# Designing a minibinder against a Streptomyces protein

The target is a glycoside hydrolase family 13 N-terminal domain-containing protein from Streptomyces, possibly just one domain of it.

Target sequence: MRRPLRTAWRCEVTVDGLLVRAEPATTPTQALIWMRVSVRTLLYGFDAEDRDRTFRWLDHGQWEAVIRLRAGEPYAYTARAGGRVVDWSARPVRALPVATVTAIPCRGNPRCGTGRTR

Starting binder: FSVEDYKDIMKMMEKIRKMSKKRKKREIAKTKQEIADTKKQIKKASGKERKKLERKLFILKARLNSLEVFLNYM

A model of the two together, with the target as the first chain:
Amino acid sequence: MRRPLRTAWRCEVTVDGLLVRAEPATTPTQALIWMRVSVRTLLYGFDAEDRDRTFRWLDHGQWEAVIRLRAGEPYAYTARAGGRVVDWSARPVRALPVATVTAIPCRGNPRCGTGRTR
Amino acid sequence: FSVEDYKDIMKMMEKIRKMSKKRKKREIAKTKQEIADTKKQIKKASGKERKKLERKLFILKARLNSLEVFLNYM
């Protein structure tokens, strides 16, 4: 197979800033599924208010996550559990060993055409 | 829960992701029974024993949620 490594998503869970788990995902949908599953797995440990907000997020807020992840943007969700802060994130990463022919985008170069060069 | 407890729960989630559909269905039934049994034990318990059982119940509910979600996504 001649497929080089492509854009992937790095999914993380942290508790009070300490990494608990990291997981690669190959599609934005896979990253979102991982976030939903890991959030639901920990749900019963959330403070009551965060649990309620999380149910609403699981029903409705994931639309924002899908849109952002499909656009190649990072997305994060935070909940409080027993005095700790639990943070889920998914961000696009590139693990390509491809020699790049793309010049390093210079700031303000319109031909680079990306939002990364504000 | 401690940070280590969260790590253990996430490891449990990953193990569940890798289970076959047949095993997930069997584990769901088993976990539902354990939840019911633990709820009965909590009604009889007090003090520190009750707190231990409530912690066990919490982990069992997390396990059941993970099993059901992964079964539906497979």

All structures and outcomes here are computed predictions, untested by experiment.

## Helix 1 and the target's strands

The first design combines Y6N and K7E and is predicted to bind worse than the parent, the best design so far. The parent's Tyr6 rests against target Val15, Val20, Leu42 and Val86, and its Lys7 against Val20. The variant cannot be placed reliably. Small, polar asparagine probably suits this hydrophobic patch poorly, though either replacement could be responsible.

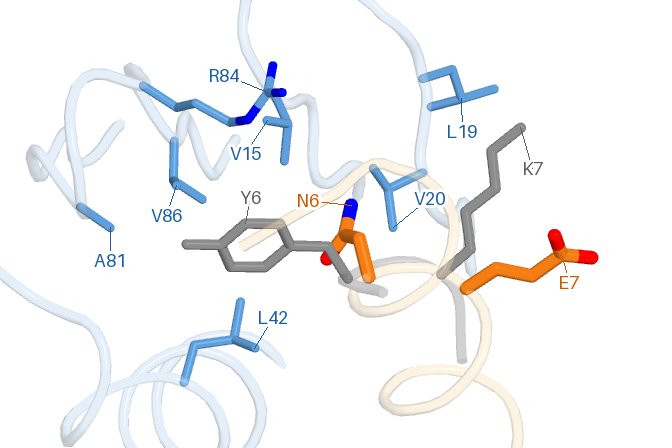
Y6N and K7E overlaid on the parent's pose near target Val15, Val20 and Leu42, with old side chains gray, new ones orange and target residues blue. Throughout, dashed lines are the polar contacts of just the one model drawn; only those that persist from model to model count as bonds in the text.

Pairing Y6N with E14D also gives worse predicted binding. Binder Glu14 forms a salt bridge with target Arg21, and the shorter aspartate may not reach as well. Again no dependable pose emerges. The shared Y6N is the natural suspect, but it is never tested alone.

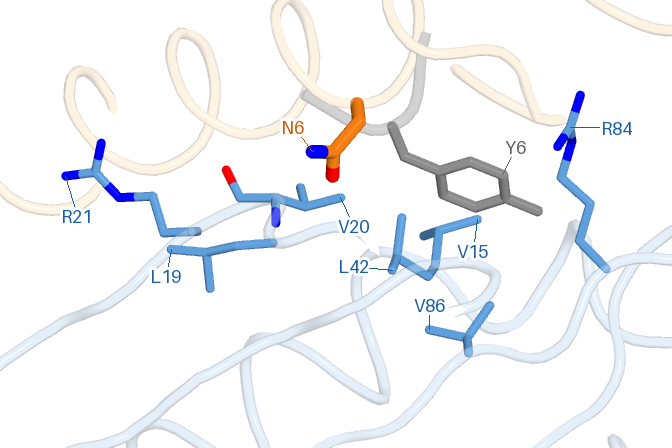
Y6N overlaid on the parent's pose among target Val15, Val20, Leu42 and Val86.

With E14S and R17G, the design is predicted to bind better and becomes the parent. Binder Glu14 pairs with target Arg21 but also sits near the like charge of target Glu23, whereas neutral Ser14 hydrogen-bonds to both. Binder Arg17 loses its salt bridge to Glu23, and glycine makes no lasting contact. Relief of charge repulsion may outweigh the lost salt bridges, although the two effects cannot be separated.

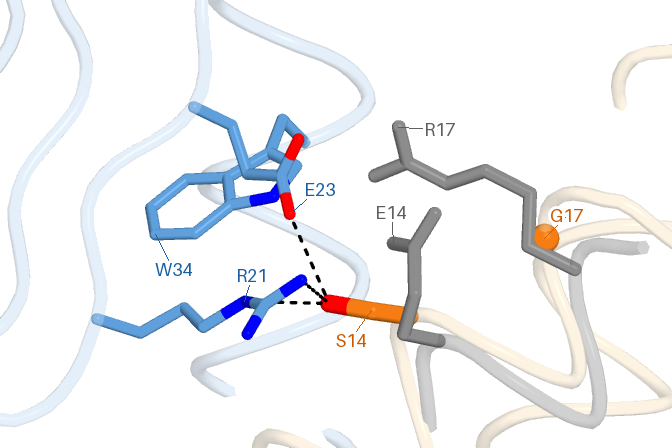
E14S and R17G beside target Arg21, Glu23 and Trp34.

M10Q together with F70L is predicted to bind far worse. The parent's Met10 lies between the target's strands (Val13, Val20, Arg21) and helix (Ser38, Thr41, Leu42), while Phe70, on binder helix 3, meets target Val37. The variant's placement is uncertain. Burying a polar amide could be costly, as could shrinking the ring to leucine.

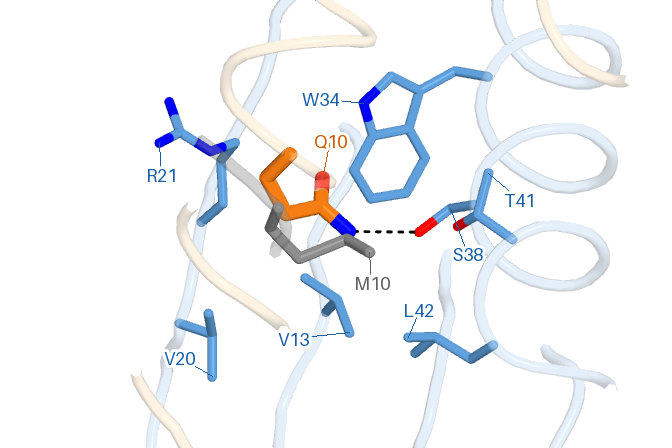
M10Q among target Val13, Val20, Ser38 and Leu42.

## The N-terminal loop and helix 1

F1P, in the binder's opening loop, is predicted to bind far better and is carried forward. Pro1 keeps Phe1's backbone hydrogen bond to target Arg84 and adds contact with Gly82, perhaps because its compact, rigid ring fits close to the target's loop.

Other contacts shift too. Binder Tyr6 gains a hydrogen bond to the target's Ala81 backbone, and binder Asn65 reaches target Thr41 as Met10 leaves it. Binder Phe58 and Tyr73 lose their links to target Tyr44 and Arg36, respectively.

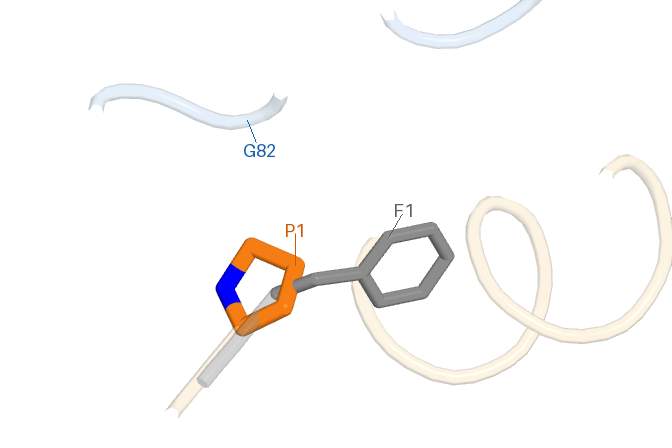
F1P next to target Gly82.

Next door, S2W makes predicted binding far worse. Binder Ser2 only grazes target Arg84, so little direct contact is at stake, yet the variant has no trustworthy pose. Tryptophan may crowd the loop, or serine may help start helix 1, as it often does. The contacts do not settle this.

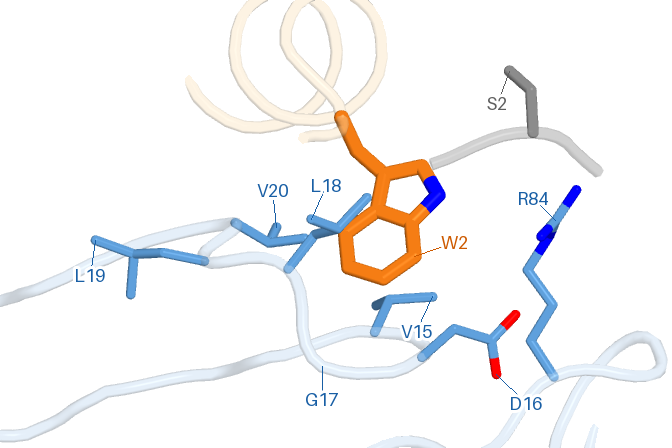
S2W overlaid on the parent's pose near target Val15, Leu18 and Arg84.

K11E leaves predicted binding about the same, and the parent stays. On binder helix 1, lysine and glutamate alike only brush target Arg21. An opposite charge seems to offer little when it forms no salt bridge.

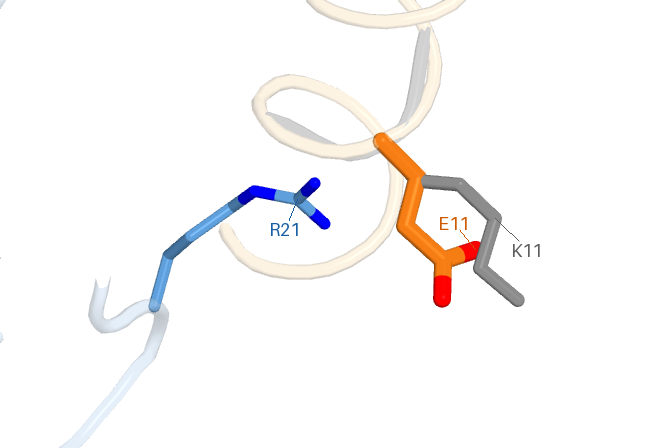
K11E near target Arg21, with the parent overlaid on the new pose.

The design with Y6F and K11A is predicted to bind better, and both replacements are kept. Binder Phe6 gives up tyrosine's hydrogen bond to the target's Ala81 backbone, but retains the hydrophobic contacts and also presses against Ala81 and Arg84. Binder Ala11 remains marginal to target Arg21. A wholly nonpolar ring plausibly fits this patch better, though alanine may contribute by favoring the helix.

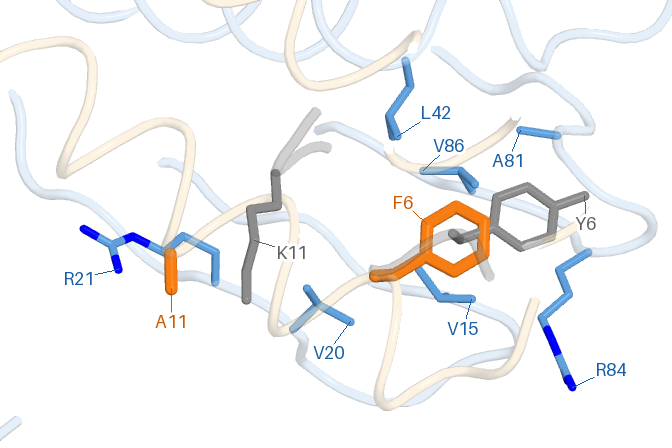
Y6F and K11A with target Val15, Val20, Arg21, Leu42, Ala81 and Arg84.

Predicted binding is far worse with P1E and F6V, and the binder's position becomes unclear. The design removes both the proline beside target Gly82 and the ring spanning the hydrophobic patch. Valine is nonpolar but probably too small to cover that surface, though the loss of proline could matter as much.

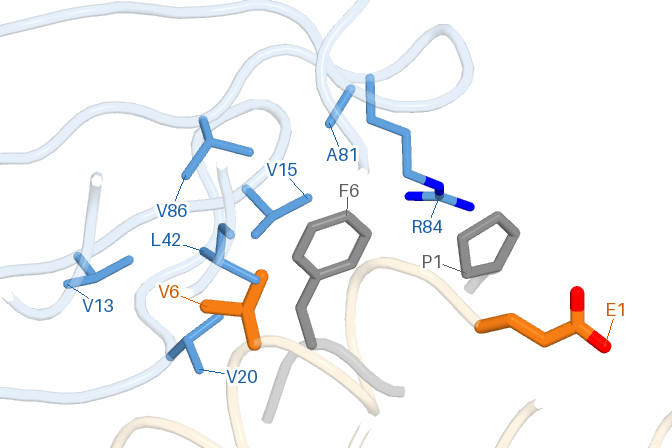
P1E and F6V near target Val15, Leu42, Arg84 and Val86.

Combining S2E with F6M likewise yields a design predicted to bind far worse. Binder Glu2 gains a salt bridge to target Arg84, but Met6 keeps only target Val15 and Val86 from the ring's partners. Binder Pro1 and Phe58 lose target Gly82, and Val3 loses target Leu18. New links from binder Met10 to target Thr41 and from Ser14 to target Glu23 apparently do not compensate. A flexible chain may be a poor substitute for a flat ring, although S2E could share the blame.

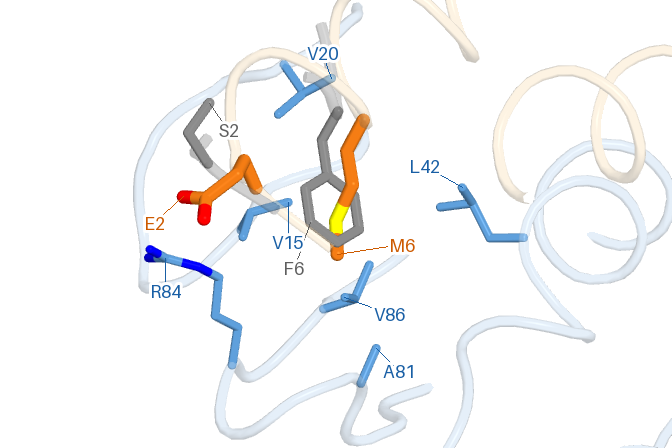
S2E and F6M near target Val15, Arg84 and Val86.

## Helices 1 and 3 along the target

S14Q with N65Y is predicted to bind far worse. Binder Gln14 keeps the hydrogen bond to target Arg21 and also leans against it. On helix 3, Tyr65 retains target Thr41 and Tyr44 and adds Leu43, but lacks Asn65's hydrogen bond to the target's Arg40 backbone. That lost bond, or the extra bulk at either site, may explain the decline.

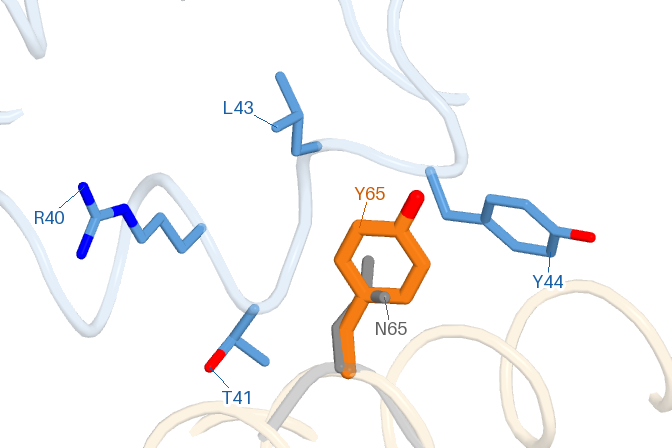
N65Y beside target Arg40, Thr41, Leu43 and Tyr44.

The V3Y design is predicted to bind worse. Early in helix 1, Val3 touches target Val15, Leu18 and Arg84. Tyrosine keeps only Leu18, turning toward Val20 and Leu19 and hydrogen-bonding to the Leu19 backbone. Meanwhile binder Phe6 loses target Val20, suggesting that the larger residue disturbs its neighbor's fit.

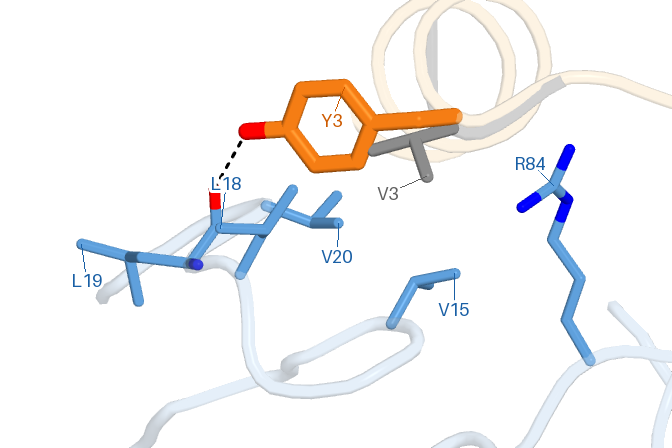
V3Y among target Val15, Leu18, Leu19, Val20 and Arg84.

V69L, on helix 3, also comes out worse in predicted binding. Valine and leucine both lie against target Val37 and Arg40, so the contacts offer no explanation. The space may simply suit the shorter side chain.

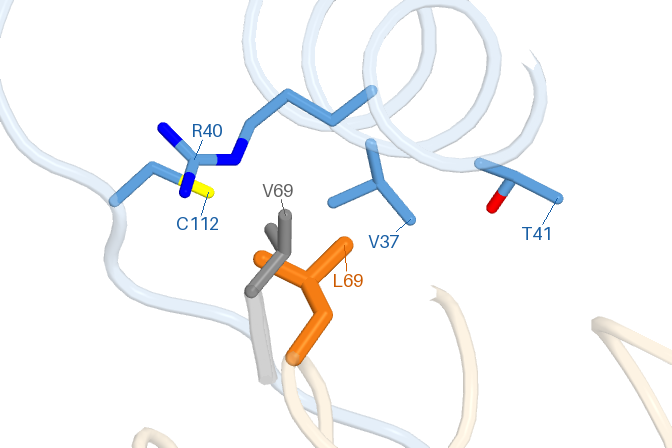
V69L beside target Val37 and Arg40.

With I9V and F58P, the binder is predicted to bind far worse. Its Val9 still meets target Leu42, as isoleucine does. Its Phe58 covers target Gly45, Ala81 and Gly82, whereas proline holds no stable contact, and binder Asn65 and Ser66 both leave target Thr41. Proline lacks a backbone amide hydrogen and may distort helix 3, though I9V is not tested separately.

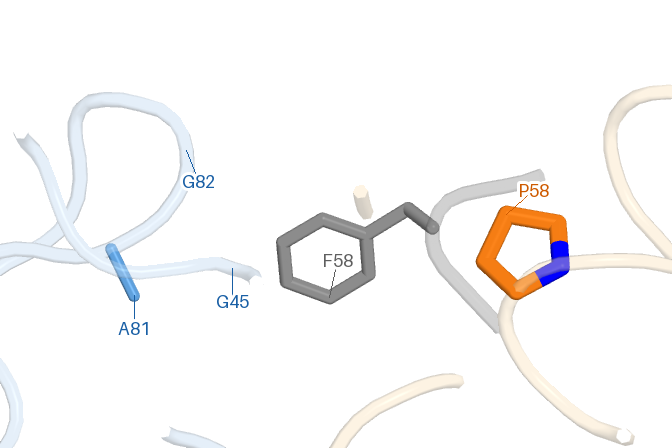
F58P near target Gly45, Ala81 and Gly82.

M10V alone makes predicted binding far worse. Binder Val10 keeps target Val20 and Arg21 but loses methionine's contact with Leu42, and binder Phe6 comes away from target Val20. Considered with the earlier glutamine design, this suggests that the position needs both length and nonpolar character.

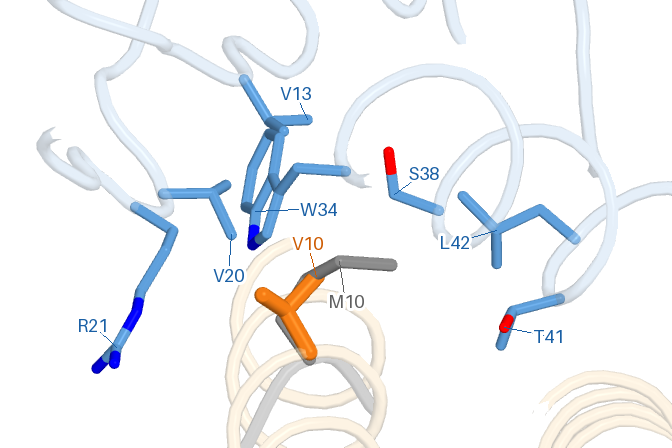
M10V among target Val20, Arg21 and Leu42.

K61M is predicted to bind better and is kept. On helix 3, both lysine and methionine lie against target Tyr44. The partner is unchanged, but methionine may cover the aromatic ring without the cost of partly burying a charge.

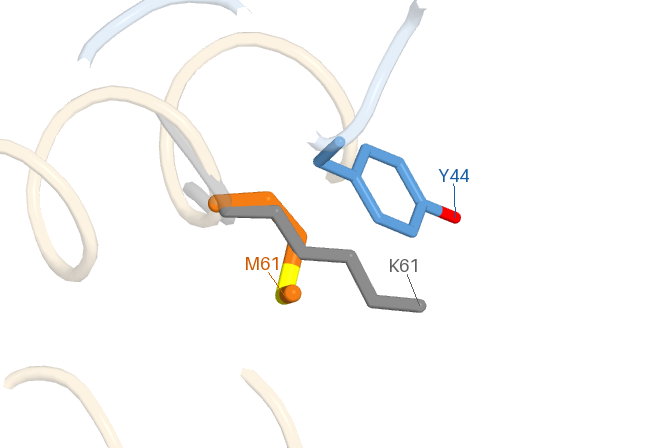
K61M against target Tyr44.

## The whole interface

The best design carries F1P, Y6F, K11A, E14S, R17G and K61M. It is predicted to bind far better than the starting binder, and its interface is modelled with confidence.

Final binder: PSVEDFKDIMAMMSKIGKMSKKRKKREIAKTKQEIADTKKQIKKASGKERKKLERKLFILMARLNSLEVFLNYM

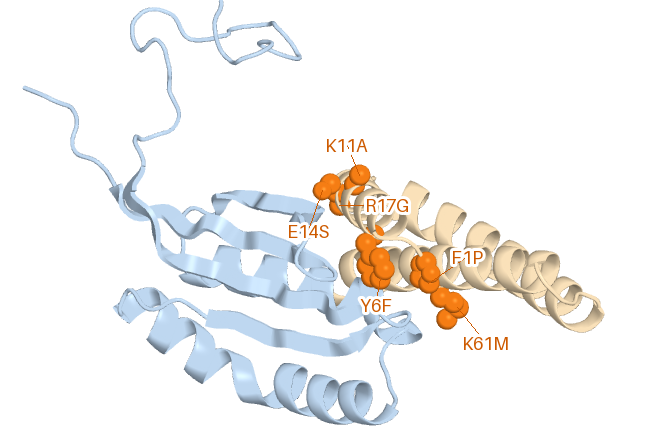
The final complex, with the target pale blue, the binder pale orange and side chains that differ from the start as orange spheres.

The predictions favor a close nonpolar fit along helix 1. Binder position 6 suits phenylalanine against target Val15, Val20, Leu42 and Val86, and position 10 suits a long methionine reaching from Val20 to Leu42. Compact Pro1 and Val3 flank them on the binder, with Ser2 retained. Small, neutral serine at position 14 appears to suit the mixed charges of target Arg21 and Glu23, while position 11 tolerates either charge.

On helix 3, the predictions favor Met61 against target Tyr44 and Val69 against target Val37. Less certain, because they change only in pairs, are binder Phe58 over the target's glycines and Asn65 at its Arg40 backbone.

They argue against extra bulk at binder positions 2, 3 and 69, short or polar side chains at 6 and 10, and probably proline within helix 3. A new salt bridge or hydrogen bond does not improve predicted binding in the designs where nonpolar contacts loosen around it.